User: The target is a WGR domain-containing protein from unclassified Caudoviricetes, possibly just one domain of it, and the starting design is a 71-residue minibinder.

Target: MTERVQYPEVAWTCEYDDDRRWDGKAEGFEFSIRYQWAGRDKGFWCALVNSRAIQTGSGPHGYRFESAEAAKKAAVATMKDRIDAKVQVALNTLKTYTNYYVS

Starting design: MSEAAKKWKKGSPIWRLVKLQDDAQAAFDEMRAAGGNMSEDDKKRVRKKADRAIKALEDFRDDFRRSAENQ

In silico complex, binder last:
């Protein structure tokens, strides 16, 4: 039978009673979903994937999420996109080099 | 940014992807160093290694995309 590649599932944990911070891990990805207590984004959520904030749009409010669930979904989608992009880059590189060097 | 925070679990799907890419890259570095002086047997060997890596990556992509659609 064909071996299936299992998509990494994120195991979320919340360390605080008020659900203000969720941490997650999935095969080489670390996630942090954080409620913003102060500053420009006060009252919104941000999502970090491997310590980098996910951008939702342009401009000064481009890192805002309306809920923890929206931020989690965006973090998972970012992981999926990064894995897919890595595969596509690898394929393009291999095919290009093969054609160039072994014709 | 911490390079250690990006450790890949050995044997995981992503680790295997990175390994495949690294192996194929090593084959291409071998070709580059030869500067076009590879024998036909050496070209065949590198081509087979590259084709195997391409096939494995295509299979990974297809399985991964199918898995992602089910979530």
């Amino acid at each position: 039978m064909t071996e299936r590649v299992q998509y990494p599932e994120v195991a979320w944990t919340c360390e605080y009673d008020d659900d203000r911070r969720w941490d997650g891990k999935a095969e080489g990805f670390e996630f942090s979903i954080r409620y913003q207590w102060a500053g420009r984004d006060k009252g919104f959520w941000c999502a970090l994937v491997n310590s980098r904030a996910i951008q939702t749009g342009s401009g000064p409010h481009g890192y805002r999420f309306e809920s923890a669930e929206a931020a989690k979904k965006a973090a998972v989608a970012t992981m999926k996109d990064r894995i897919d992009a890595k595969v596509q880059v690898a394929l393009n590189t291999l095919k290009t080099y093969t054609n160039y060097y072994v014709s | 940014m911490s390079e250690a925070a990006k450790k890949w679990k050995k044997g995981s799907p992503i680790w295997r992807l990175v390994k495949l890419q690294d192996d194929a890259q090593a084959a291409f570095d071998e070709m580059r160093a030869a500067g076009g002086n590879m024998s036909e047997d050496d070209k065949k060997r590198v081509r087979k290694k590259a084709d195997r890596a391409i096939k494995a990556l295509e299979d990974f992509r297809d399985d991964f995309r199918r898995s992602a659609e089910n979530q």

How does the binder sit?

Expert: All structures and outcomes here are computed predictions, not laboratory measurements. The binder's second and third helices lie along a helical stretch of the target, covering its I83, V87, A90, L91 and L94. Binder E58 and R65 form salt bridges with target K95 and D84, respectively. One end of the binder meets the target's loops around V5, Y7 and E27, and the other reaches target Y101 and V102.

User: Binder I54, in the third helix, rests against target L94 and K95. Is the I54W variant predicted to bind more tightly or more loosely than the start?

Expert: Far more loosely, so I54 stays. The variant cannot be placed reliably on the target, leaving its contacts unknown. Tryptophan may be too bulky to fit between the helices.

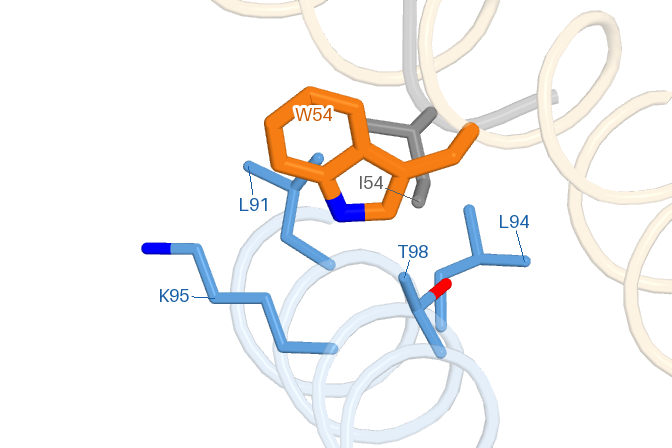
I54W, with the binder's old side chain in gray, its new one in orange, and target L91, L94, K95 and T98 in blue. These views use one predicted model apiece and draw its polar contacts as dashes; the text follows the consensus of the predictions, so the two can differ.

User: Farther along that helix, binder D63 touches target V5. Should we expect D63Y to hurt or help binding?

Expert: Neither, by prediction, so D63 remains. Tyrosine still touches target V5 and hydrogen-bonds to its backbone, but binder F60 loses contact with that valine. The gains and losses may cancel.

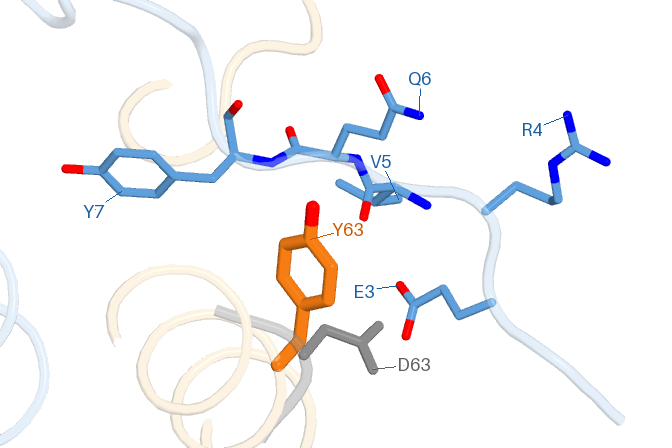
Binder mutation D63Y beside the target loop from E3 to Y7.

User: Its neighbour F64 lies against target Y7 and I83. Is F64Y predicted to be neutral?

Expert: No, it is modelled as detrimental and is dropped. No dependable pose emerges, so it is only a guess that this partly nonpolar site has trouble housing a ring lengthened by a hydroxyl.

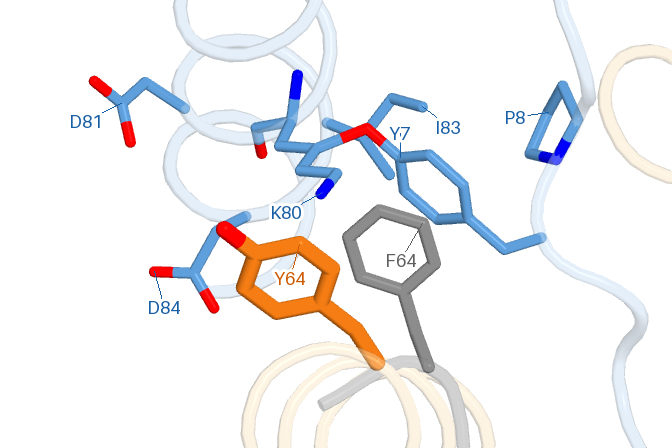
The F64Y variant laid onto the earlier design's pose, near target Y7, K80, I83 and D84.

User: Binder W8, in a loop, contacts target E27, G28 and F29. Does W8Y give tighter or looser predicted binding?

Expert: Tighter in the model, making this the best design so far. Tyrosine keeps only the contact with target E27. Binder S12 now hydrogen-bonds to that glutamate, and the backbone of binder A68 to target K80. The smaller ring may let the binder settle more favorably.

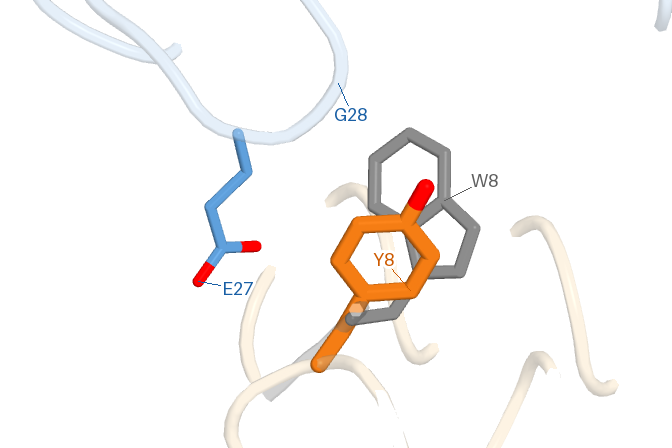
W8Y beside target E27 and G28, with the old binder laid onto the new pose.

User: With W8Y carried forward, binder F64 touches target V5, Y7, K80 and I83. Does F64L hurt or help computed binding?

Expert: It helps, and joins W8Y in the best design so far. Leucine touches just target V5 and Y7, while the backbone of binder I14 gains a hydrogen bond to target E27 and binder M38 reaches target Y101. A smaller nonpolar side chain probably fits beside this loop better than a rigid ring.

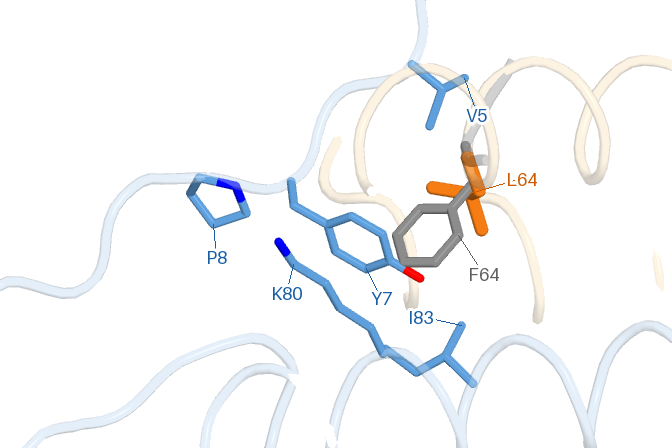
Binder mutation F64L among target V5, Y7, P8, K80 and I83.

User: Binder L57, midway along the third helix, covers target A90 and L91. Is L57A a neutral step in the predictions?

Expert: No, it is detrimental, and L57 stays. Alanine reaches only target L91, the binder shifts, and its I14 loses hold of target E27. Leucine likely fills space that keeps the helices aligned.

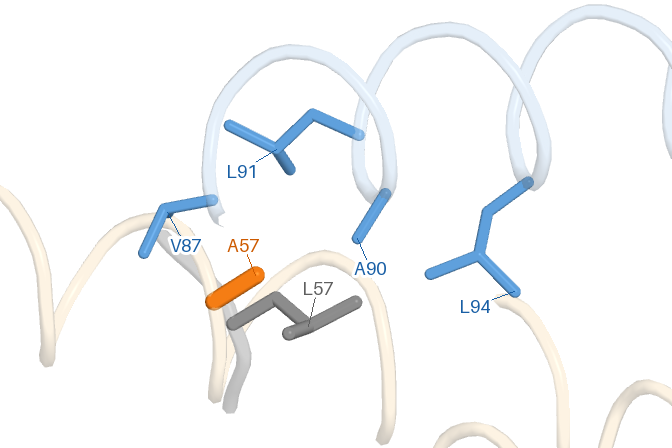
Binder mutation L57A facing target V87, A90, L91 and L94.

User: Binder D63 still touches target V5. Against the best design so far, is D63V expected to bind more tightly or more loosely?

Expert: Neither; predicted affinity is about the same, and the mutation is not kept. Valine touches target E3 and V5, and binder R66 no longer sits near the like-charged target R4. With aspartate, tyrosine and valine faring alike, this position seems tolerant.

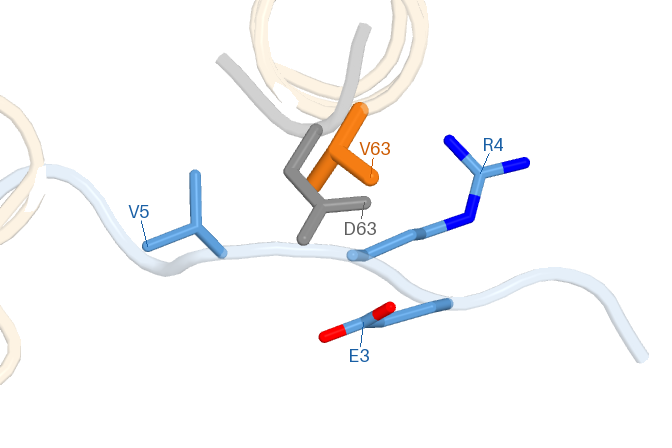
Binder mutation D63V next to target E3, R4 and V5.

User: Binder G36, in a loop, only grazes target Y101. Would G36L hurt or help in the model?

Expert: Neither, so glycine remains. Leucine does lean on target Y101, while binder A68 loses contact with target Y7. Extra packing at this edge may be too exposed to add much.

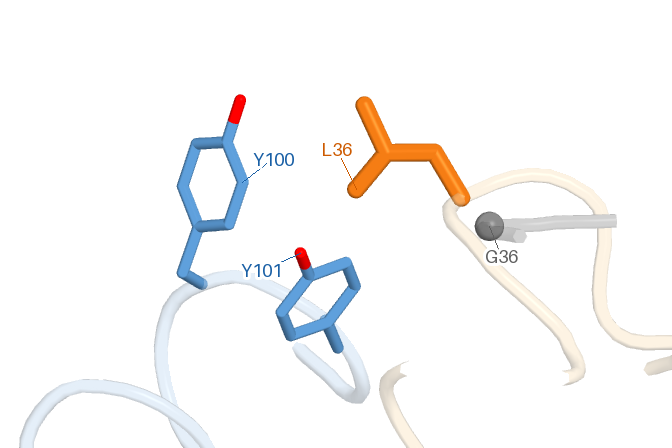
Binder mutation G36L near target Y100 and Y101.

User: Binder A68, late in the third helix, sits against target Y7. Is A68L neutral for predicted binding?

Expert: No, it comes out worse, so A68 stays. Leucine meets target A77 and K80 instead, and the distant binder residues M38 and A50 lose contact with target Y101 and T98, respectively. Added bulk at one end may disturb packing at the other.

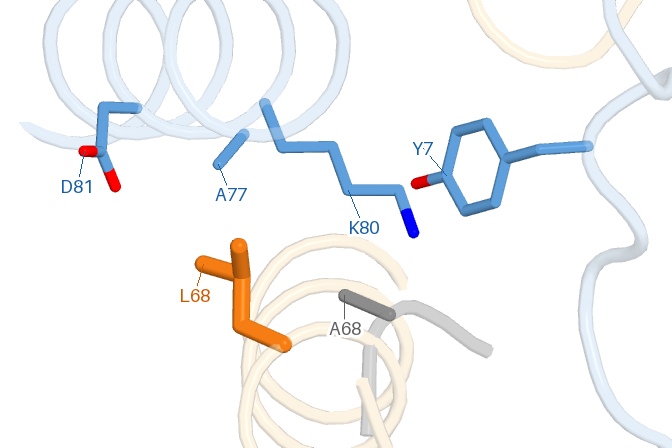
Binder mutation A68L with target Y7, A77, K80 and D81.

User: Binder I14, early in the second helix, touches target E27 and makes a backbone hydrogen bond to it. Is I14M modelled as a tighter or a looser binder?

Expert: Tighter by prediction, so the best design so far now includes it. Methionine preserves those interactions and extends to target I83 and K86, while binder S12 regains its hydrogen bond to target E27. A flexible, unbranched chain plausibly reaches nonpolar surface that isoleucine was missing, including the lysine's hydrocarbon stem.

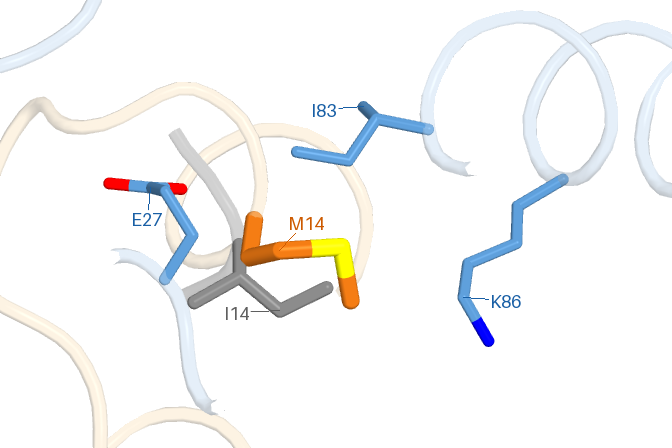
Binder mutation I14M among target E27, I83 and K86.

User: Binder F28, in the same helix, lies on target T93, L94 and Y97. Is F28Y predicted to hurt or help?

Expert: Neither, and F28 is retained. Tyrosine keeps only the contact with target Y97. The contacts do not explain why the lost packing costs so little.

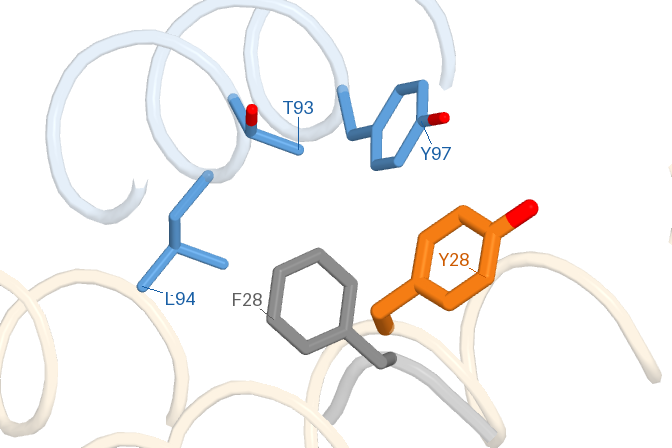
Binder mutation F28Y opposite target T93, L94 and Y97.

User: Binder M14 spans target E27, I83 and K86. Is M14Y neutral as far as computed binding goes?

Expert: No, it is strongly detrimental, and M14 stays. Tyrosine touches target F29 and I83 but gives up target K86 and E27, backbone hydrogen bond included. A stiff ring probably cannot follow methionine's path.

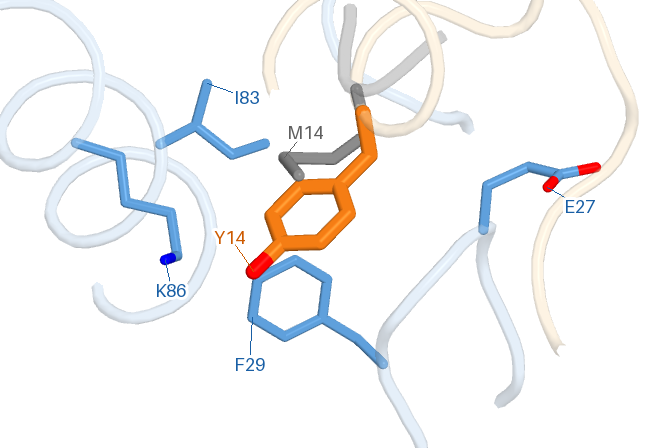
Binder mutation M14Y with target E27, F29, I83 and K86.

User: Binder A53, in the third helix, hardly reaches target L94. Does A53F tighten or loosen predicted binding?

Expert: The model has it looser, so alanine remains. Phenylalanine also only brushes target L94, and binder F28 loses contact with target T93. The ring seems to add bulk without useful packing, though the contacts give no clear cause.

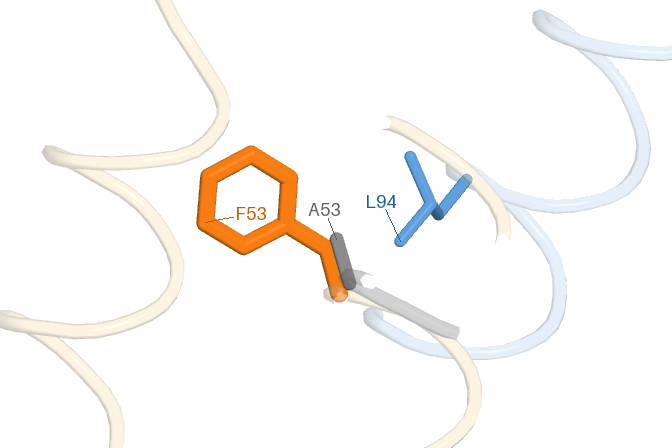
Binder mutation A53F near target L94.

User: Back at binder M14, between target E27, I83 and K86, does M14R hurt or help modelled binding?

Expert: It hurts, and methionine is kept. Arginine retains the hydrogen bond to target E27 and adds one to its backbone, but loses target I83 and brings positive charge close to target K86. Repulsion and lost nonpolar contact likely outweigh the new bond.

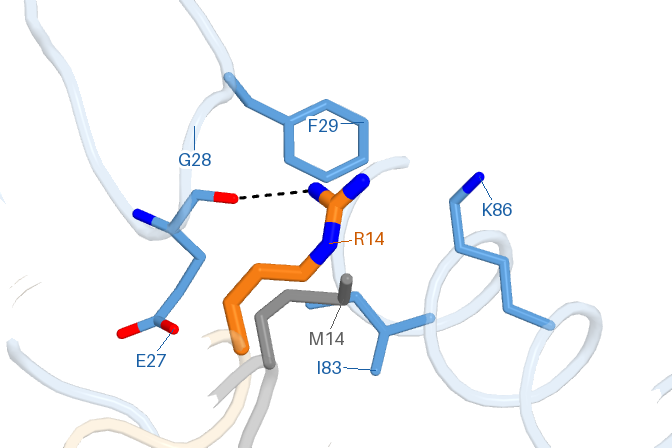
Binder mutation M14R amid target E27, G28, F29, I83 and K86.

User: Binder L64 nestles against target V5 and Y7. Is L64Y expected to be neutral?

Expert: No, predicted binding is much weaker, so L64 stays. Tyrosine touches target V5, K80 and I83, but both it and binder P13 lose target Y7. Leucine outranks both phenylalanine and tyrosine here, suggesting that a ring fits poorly and a hydroxyl adds to the problem.

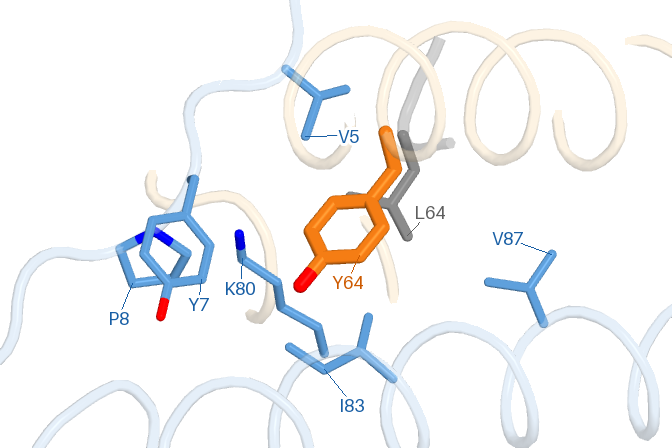
Binder mutation L64Y with target V5, Y7, K80, I83 and V87.

User: Binder F60, in the third helix, contacts target V5 and V87. Is the F60I variant a tighter or a looser binder in the predictions?

Expert: Much looser, and the mutation is dropped. Isoleucine keeps target V5 but loses V87. Phenylalanine's longer, broader side chain probably bridges the target's loop and helix in a way isoleucine cannot.

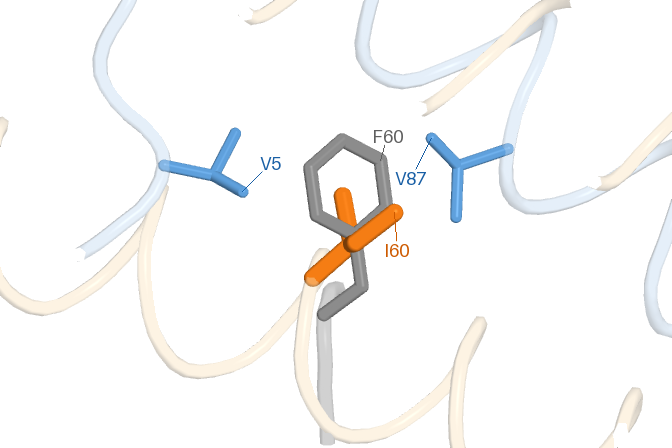
Binder mutation F60I beside target V5 and V87.

User: Which design ranks best overall?

Expert: The one carrying W8Y, F64L and I14M. It is predicted to bind far better than the start, and its interface is modelled with confidence.

Final design: MSEAAKKYKKGSPMWRLVKLQDDAQAAFDEMRAAGGNMSEDDKKRVRKKADRAIKALEDFRDDLRRSAENQ

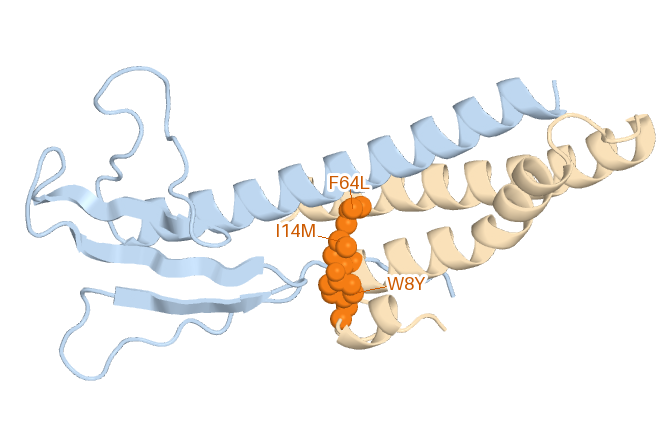
The whole final complex, with the target in pale blue, the binder in pale orange and the side chains that differ from the start as orange spheres.

User: What does this target want from a binder?

Expert: The predictions favor nonpolar side chains sized to their sites. Along the target's helical face from V87 to K95, that means medium aliphatic residues at binder I54 and L57, with aromatic F60 bridging to target V5. Near the loops, they favor flexible methionine at binder 14 against target E27, I83 and K86, leucine at binder 64 against target V5 and Y7, and tyrosine over tryptophan at binder 8. The salt bridges from binder E58 and R65 persist, though no step tests them.

They disfavor large side chains at binder 53, 54 and 68, alanine at 57, isoleucine at 60, aromatic rings at 64, and tyrosine or arginine at 14. The mutations tried at binder 28, 36 and 63 make little difference. A new contact alone does not ensure a predicted gain: the side chain also has to suit the packing and charge around it.